# Substitutions in a minibinder against an SRPBCC domain-containing protein

The target is a bacterial SRPBCC domain-containing protein.

Target sequence: MTTHPQAAPQRSITFERTYPSSLDDVWELWTTKDGIESWWGPEGFTVTVHEMDLRPGGLLRYAMTATAPEQVAGMKQAGLPLSSEVQVTYTDVTPQRRLAYTHRVDFIHGVTPYDVSTVIELQPSGQGVRMSVTSGAMHNEEWSKRASMGMESQLGRLAKRLQR

Starting binder sequence: MKTLKELLEEFKRGVVGSIFQGLLANSELINELLKAVAEIDKLVRKHGELKKAFEEEQKKIFGSAESAKEFVKELKKAVQ

Computed backbone of the complex, before any changes:
Amino acid sequence: MTTHPQAAPQRSITFERTYPSSLDDVWELWTTKDGIESWWGPEGFTVTVHEMDLRPGGLLRYAMTATAPEQVAGMKQAGLPLSSEVQVTYTDVTPQRRLAYTHRVDFIHGVTPYDVSTVIELQPSGQGVRMSVTSGAMHNEEWSKRASMGMESQLGRLAKRLQR
Amino acid sequence: MKTLKELLEEFKRGVVGSIFQGLLANSELINELLKAVAEIDKLVRKHGELKKAFEEEQKKIFGSAESAKEFVKELKKAVQ
């Protein structure tokens, strides 16, 4: 089941998905070490959670590491690190209803660092769950489109994990 | 004014950030971007080698007609 991003103000994009899974299952995939490690990150990379402080102001700190042979070879050939630590800061933790966090965009030349928010909302939908994910805009429309494509890909991996 | 090496490093920072912040849509795109970085890095290195060879051979070129004839030949060797 896929939906198109909803038309929102130019400053954010919302994705909606409906799953036959329980609300608890979806919540756990977003809020536990094992959950996050099972679906977060692009194909060929492994996520290892080092810290998960589920409260407003708490940190999710993790390493993302290239582990599939093709990605390892590609990173080495490009002279890039195999692993990097990433962190986000939670801003809302309302159990089984809403999770929100921000991350810092500080790697783009010529752009003053800034924070981007992500808000996840869950609600019952029949015997399953409806999830909405709202991503804040990046510094321009082109980068916002790239971020939305990345989120779409990541949510596809979440859907696969829910199918086991 | 930025050198080519500095521009490449800024580009690499953007690539790394984009990968690890999940901004790239799929692994195929990631892989092609990594191949591009590797090729650009190779070209920047070859440019640096050419510059170094030019500086070294330039010191010799005024010494004889033979040095002048070999100038381009040695520079071509440096970038093979």

All structures and outcomes here come from computed predictions, not from measurements.

1. The first mutant carries N31R, in the binder's second helix, and computed binding is about the same as for the starting design. Asn31 hydrogen-bonds to the target's Glu70 and Gln71, whereas arginine forms a salt bridge with Glu70. One polar interaction seems to replace another of similar value, and the starting design is retained.

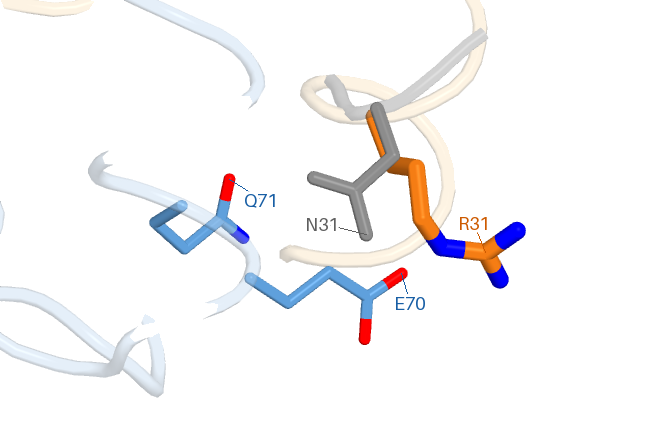
N31R beside target Glu70 and Gln71, with the old side chain in gray, the new one in orange and target residues in blue. Here and below, any dashes link polar atoms that lie close in one sampled model; some don't hold up in repeat predictions, and the text doesn't count them.

2. With F20N, in the first helix, computed binding goes up sharply. Phe20 lies against the target's Phe45, Met64, Met75, Ser83 and Ser84, while the smaller asparagine rests on Val86. Elsewhere, binder Gln21 gains contact with target His103, and binder Lys2 with target His109. The ring may have been too bulky to let the helix settle, however much of the target it touched. This mutant becomes the best design so far.

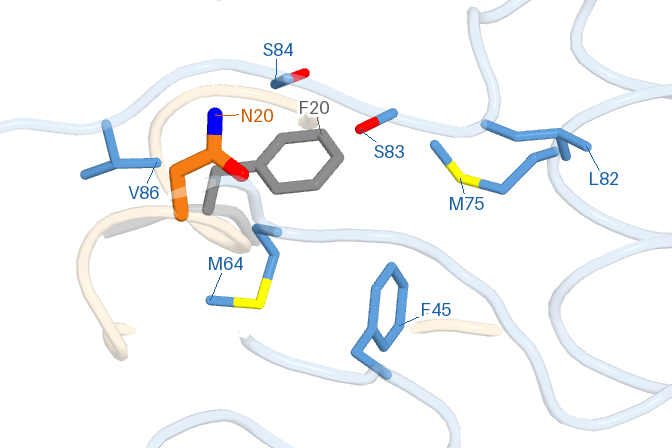
F20N among target residues including Phe45, Met64, Ser84 and Val86.

3. Combining K46E in the second helix with I61F in a loop sends computed binding up by a large margin. Position 46 has no steady target contact before or after, and Phe61 only grazes target Trp143, so direct contacts explain little. Binder Asn20 gains a hydrogen bond to target Ser84, and binder Val16 and Ser27 reach target Pro81 and Glu43, respectively, while some contact with target His109 is lost. The binder may sit differently, but neither substitution can be credited alone. Both are carried forward.

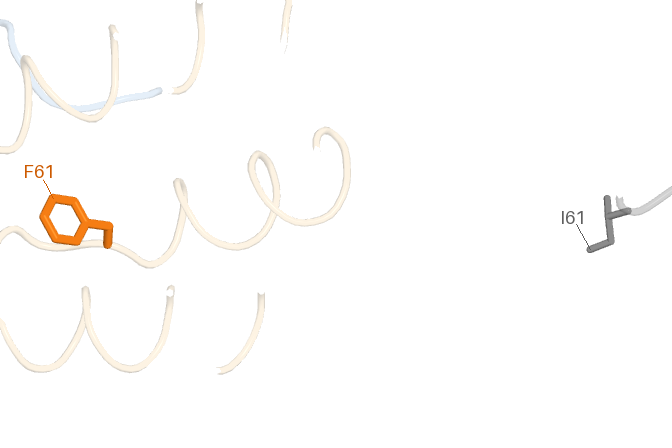
I61F, with the old binder laid onto the new pose and no target residue near enough to draw.

4. Next is L29E, in the second helix, and computed binding goes up. Leu29 has no steady contact with the target, but glutamate forms a salt bridge with target Arg146, and binder Leu23 gains a backbone hydrogen bond to the same arginine. Pairing with this positive charge probably accounts for the gain. The substitution is kept.

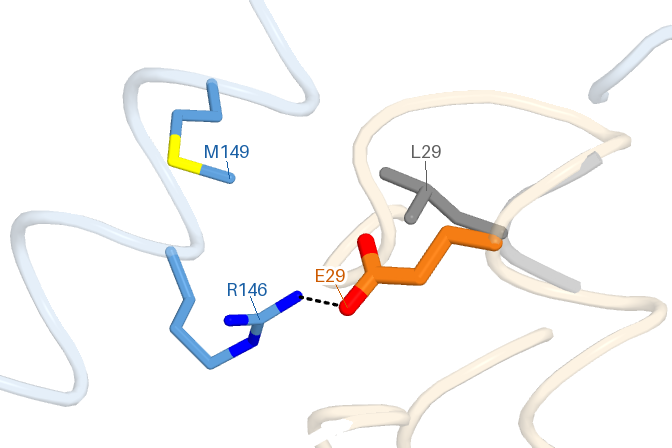
L29E with target Arg146 and Met149.

5. R13I, in the first helix, leaves computed binding essentially unchanged. Arg13 only brushes target Phe107, and isoleucine sits more fully against the ring. The nonpolar pairing is chemically reasonable but brings no clear benefit, so Arg13 stays.

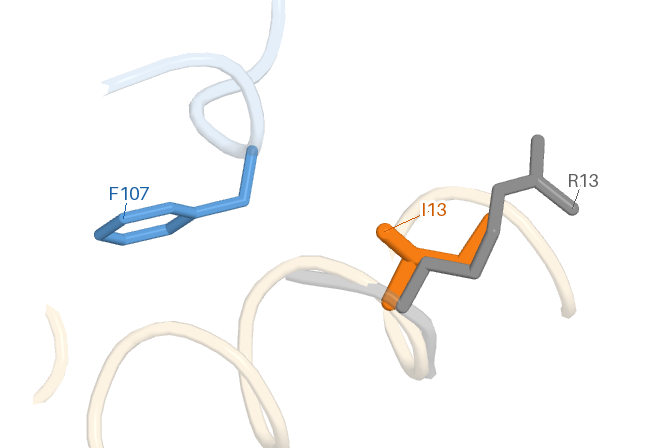
R13I next to target Phe107.

6. With Q58Y, in the third helix, computed binding holds steady. Glutamine and tyrosine both lean on target His109, and the aromatic ring finds no additional partner. The best design so far keeps Gln58.

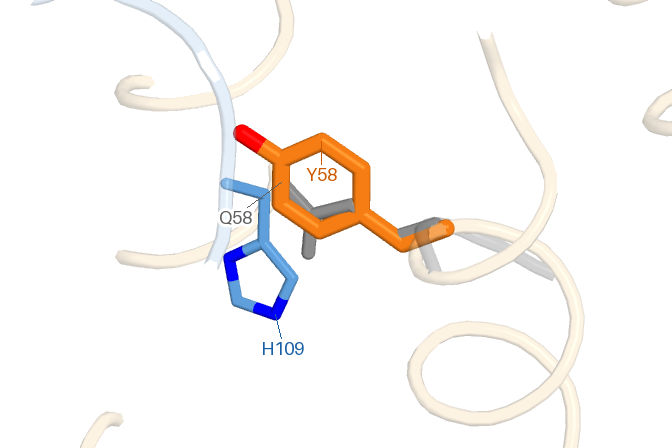
Q58Y next to target His109.

7. G22Q, in the loop after the first helix, makes little difference to computed binding. Gly22 lightly touches the target helix around Ala147 and Gly150. Glutamine hydrogen-bonds to the target's Arg157 and Trp40 backbone and contacts its Pro42 and Gln154. The cost of stripping water from an amide and fixing it in place may cancel these gains. Glycine is retained.

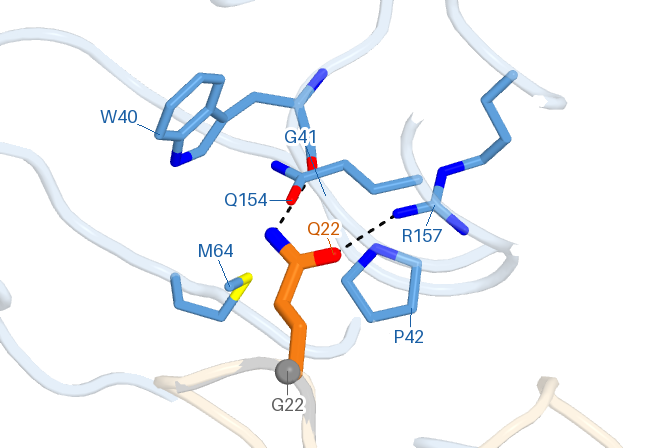
G22Q with target residues including Trp40, Pro42, Gln154 and Arg157.

8. When Q21I in the first helix is paired with S64E in a loop, computed binding goes down steeply. Isoleucine still touches target His103 and Phe107 but cannot make glutamine's hydrogen bonds to His103 and the Arg104 backbone. Glu64 loses the contact that serine has with target Arg146, and that arginine also loses its bonds to binder Glu29 and Leu23. Binder Val16 parts from target Pro81 as well. Either substitution, or both, could be responsible, and neither is kept.

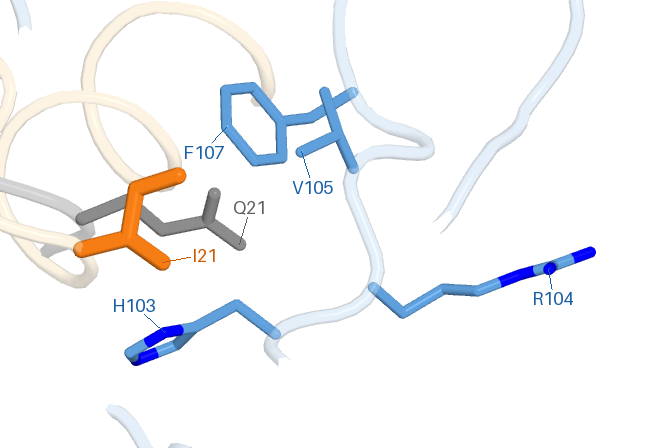
Q21I with target His103, Arg104, Val105 and Phe107.

9. Q21Y alone gives computed binding level with the best design so far. Tyrosine also gives up glutamine's hydrogen bonds, but it spreads across the target's His103, Val105, Phe107 and Met138, while binder Leu23 loses Met138. Those hydrogen bonds therefore appear dispensable, at least when broader packing replaces them. Gln21 stays.

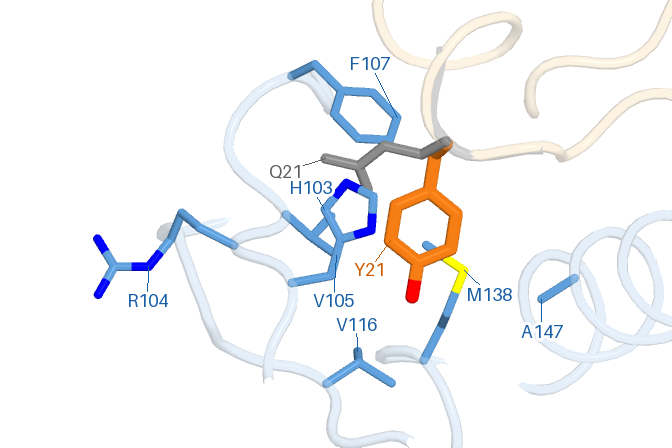
Q21Y among target residues including His103, Val105, Phe107 and Met138.

10. With V37F, in the second helix, computed binding goes far down. Both side chains contact target Ala78, so the larger ring gains no partner, and binder Val16 loses its contact with target Pro81. A plausible reading is that the extra bulk pushes the binder away from this stretch of the target. Valine is retained.

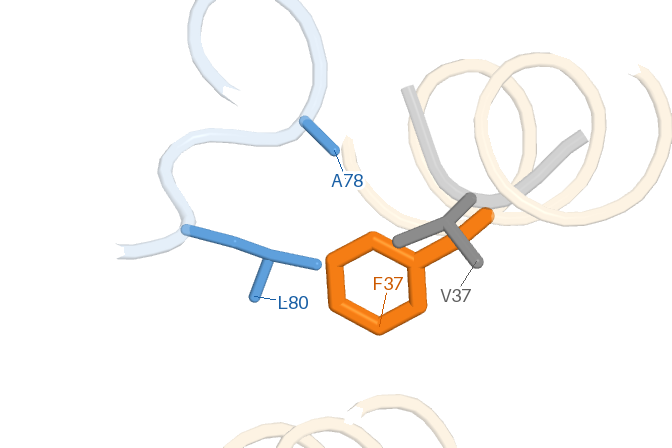
V37F beside target Ala78 and Leu80.

11. The loop substitution F62W has no clear effect on computed binding. Phe62 rests against target Glu142 and Trp143, and tryptophan keeps both while extending to Arg146. The larger ring apparently adds little and is not adopted.

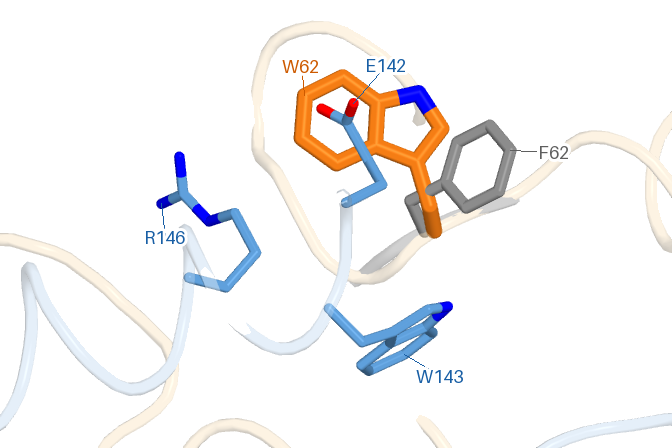
F62W with target Glu142, Trp143 and Arg146.

12. After R13K, in the first helix, computed binding stays about where it was. Lysine preserves the positive charge and, like arginine, only skims target Phe107. Together with R13I, this suggests a tolerant position, and Arg13 remains.

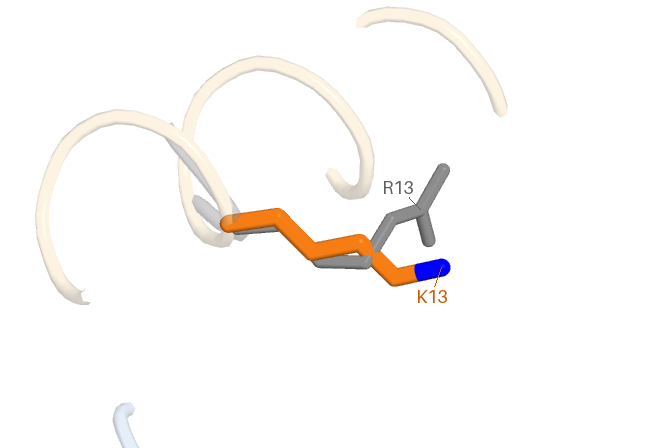
R13K, with no target residue close enough to be shown.

13. Two loop substitutions, A25P and F62E, together leave computed binding much the same. Proline keeps the backbone hydrogen bond to target Ser153 and adds contact with Met149. Glu62 gives up aromatic packing and puts a negative charge near target Glu142, but gains a backbone hydrogen bond to Arg146. Gains and losses may offset each other, and the pair is set aside.

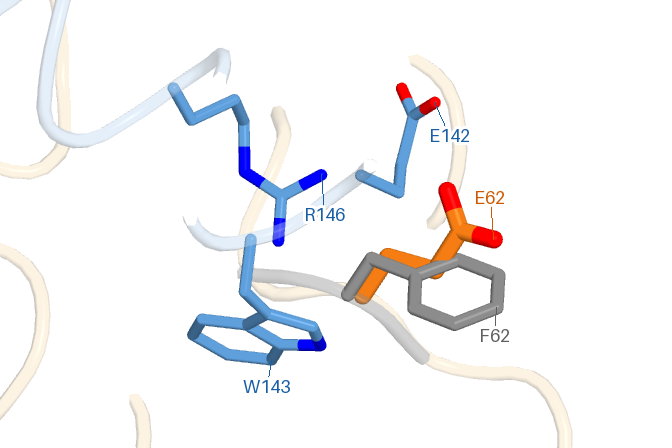
F62E with target Glu142, Trp143 and Arg146.

14. A25V, at the same loop position as the proline, hardly moves computed binding. Valine likewise touches target Met149 and preserves the backbone hydrogen bond to Ser153. Because that bond needs no particular side chain, several small residues seem to serve equally. Ala25 stays.

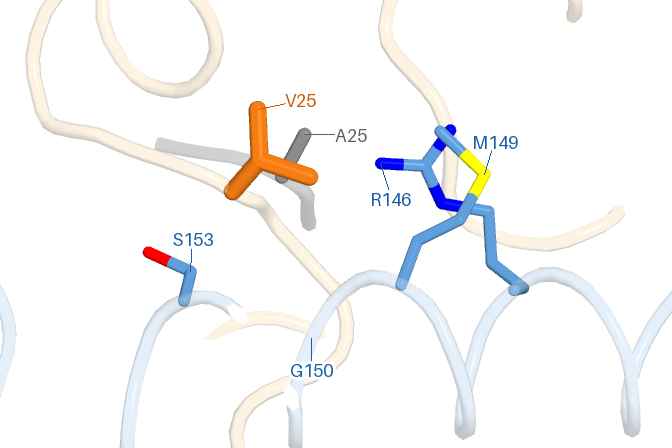
A25V with target Arg146, Met149, Gly150 and Ser153.

15. The mutant with N20D and Q21R, neighbors in the first helix, roughly matches the best design so far in computed binding. Aspartate keeps the hydrogen bond to target Ser84 and the contact with Val86, though not Met64. Arginine lies against target His103 and Phe107 without glutamine's hydrogen bonds. The preserved contacts may be sufficient, but neither substitution is carried forward.

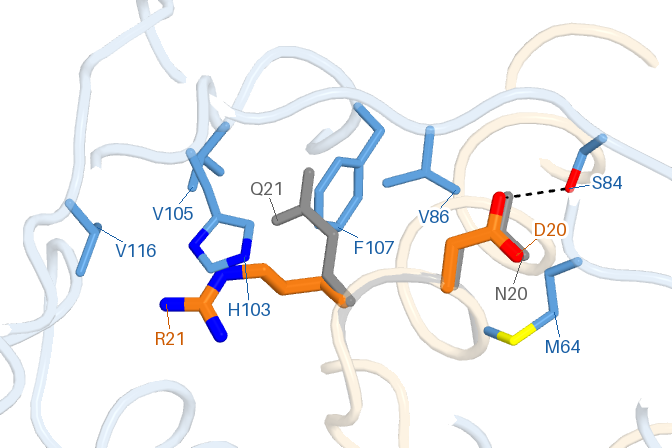
N20D and Q21R with target residues including Ser84, Val86, His103 and Phe107.

16. With Q21E in the first helix and F62G in a loop, computed binding is again about unchanged. Glutamate hydrogen-bonds to target His103 and touches Phe107 and Met138, both of which binder Leu23 loses. Gly62 exchanges the ring's contacts with target Glu142 and Trp143 for a backbone hydrogen bond to Arg146. The ring thus seems inessential, although it is only ever removed alongside another substitution. This pair is not kept.

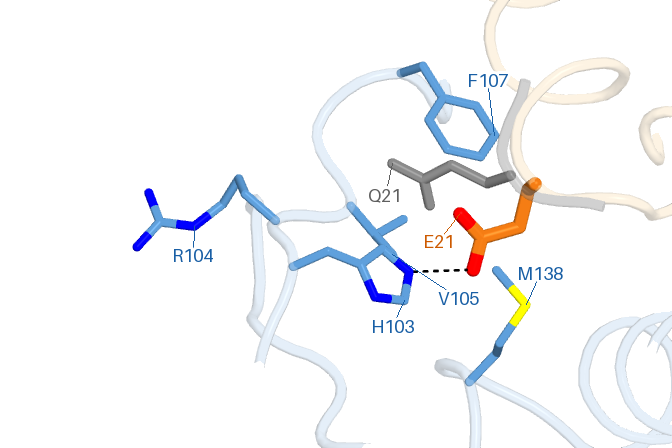
Q21E with target residues including His103, Phe107 and Met138.

The best design overall is mutant 4, which carries F20N, L29E, K46E and I61F. Its computed binding is far above that of the starting design, and its interface is predicted with confidence.

Final binder sequence: MKTLKELLEEFKRGVVGSINQGLLANSEEINELLKAVAEIDKLVREHGELKKAFEEEQKKFFGSAESAKEFVKELKKAVQ

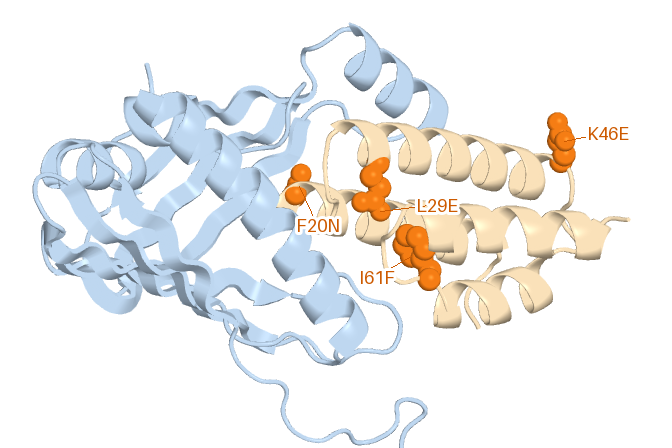
The whole final complex, with the target in pale blue, the binder in pale orange and side chains that differ from the start as orange spheres.

Against this target, the predictions favor a small polar side chain at binder position 20, able to hydrogen-bond to target Ser84 while resting on Val86, and a glutamate at position 29 to pair with target Arg146. Binder Glu46 and Phe61 are favored as a pair, for reasons the contacts leave unclear. Position 21 suits a side chain that lies along target His103 and Phe107: glutamine and tyrosine do comparably, as do arginine and glutamate within double mutants.

Nonpolar contacts carry much of the remaining modelled interface. Binder Leu23 sits among target Phe107, Met138 and Trp143, binder Ile19 and Ile30 meet target Phe45, and binder Val16, Leu34 and Val37 line the target from Gly74 to Pro81. Of these, only position 37 is varied, and there the compact valine is preferred.

The predictions argue against phenylalanine at binder position 20 or 37, and against combining Ile21 with Glu64. The substitutions tried at positions 13, 22, 25, 31, 58 and 62 are tolerated without clear gain, so an added contact is not in itself a sign of stronger computed binding.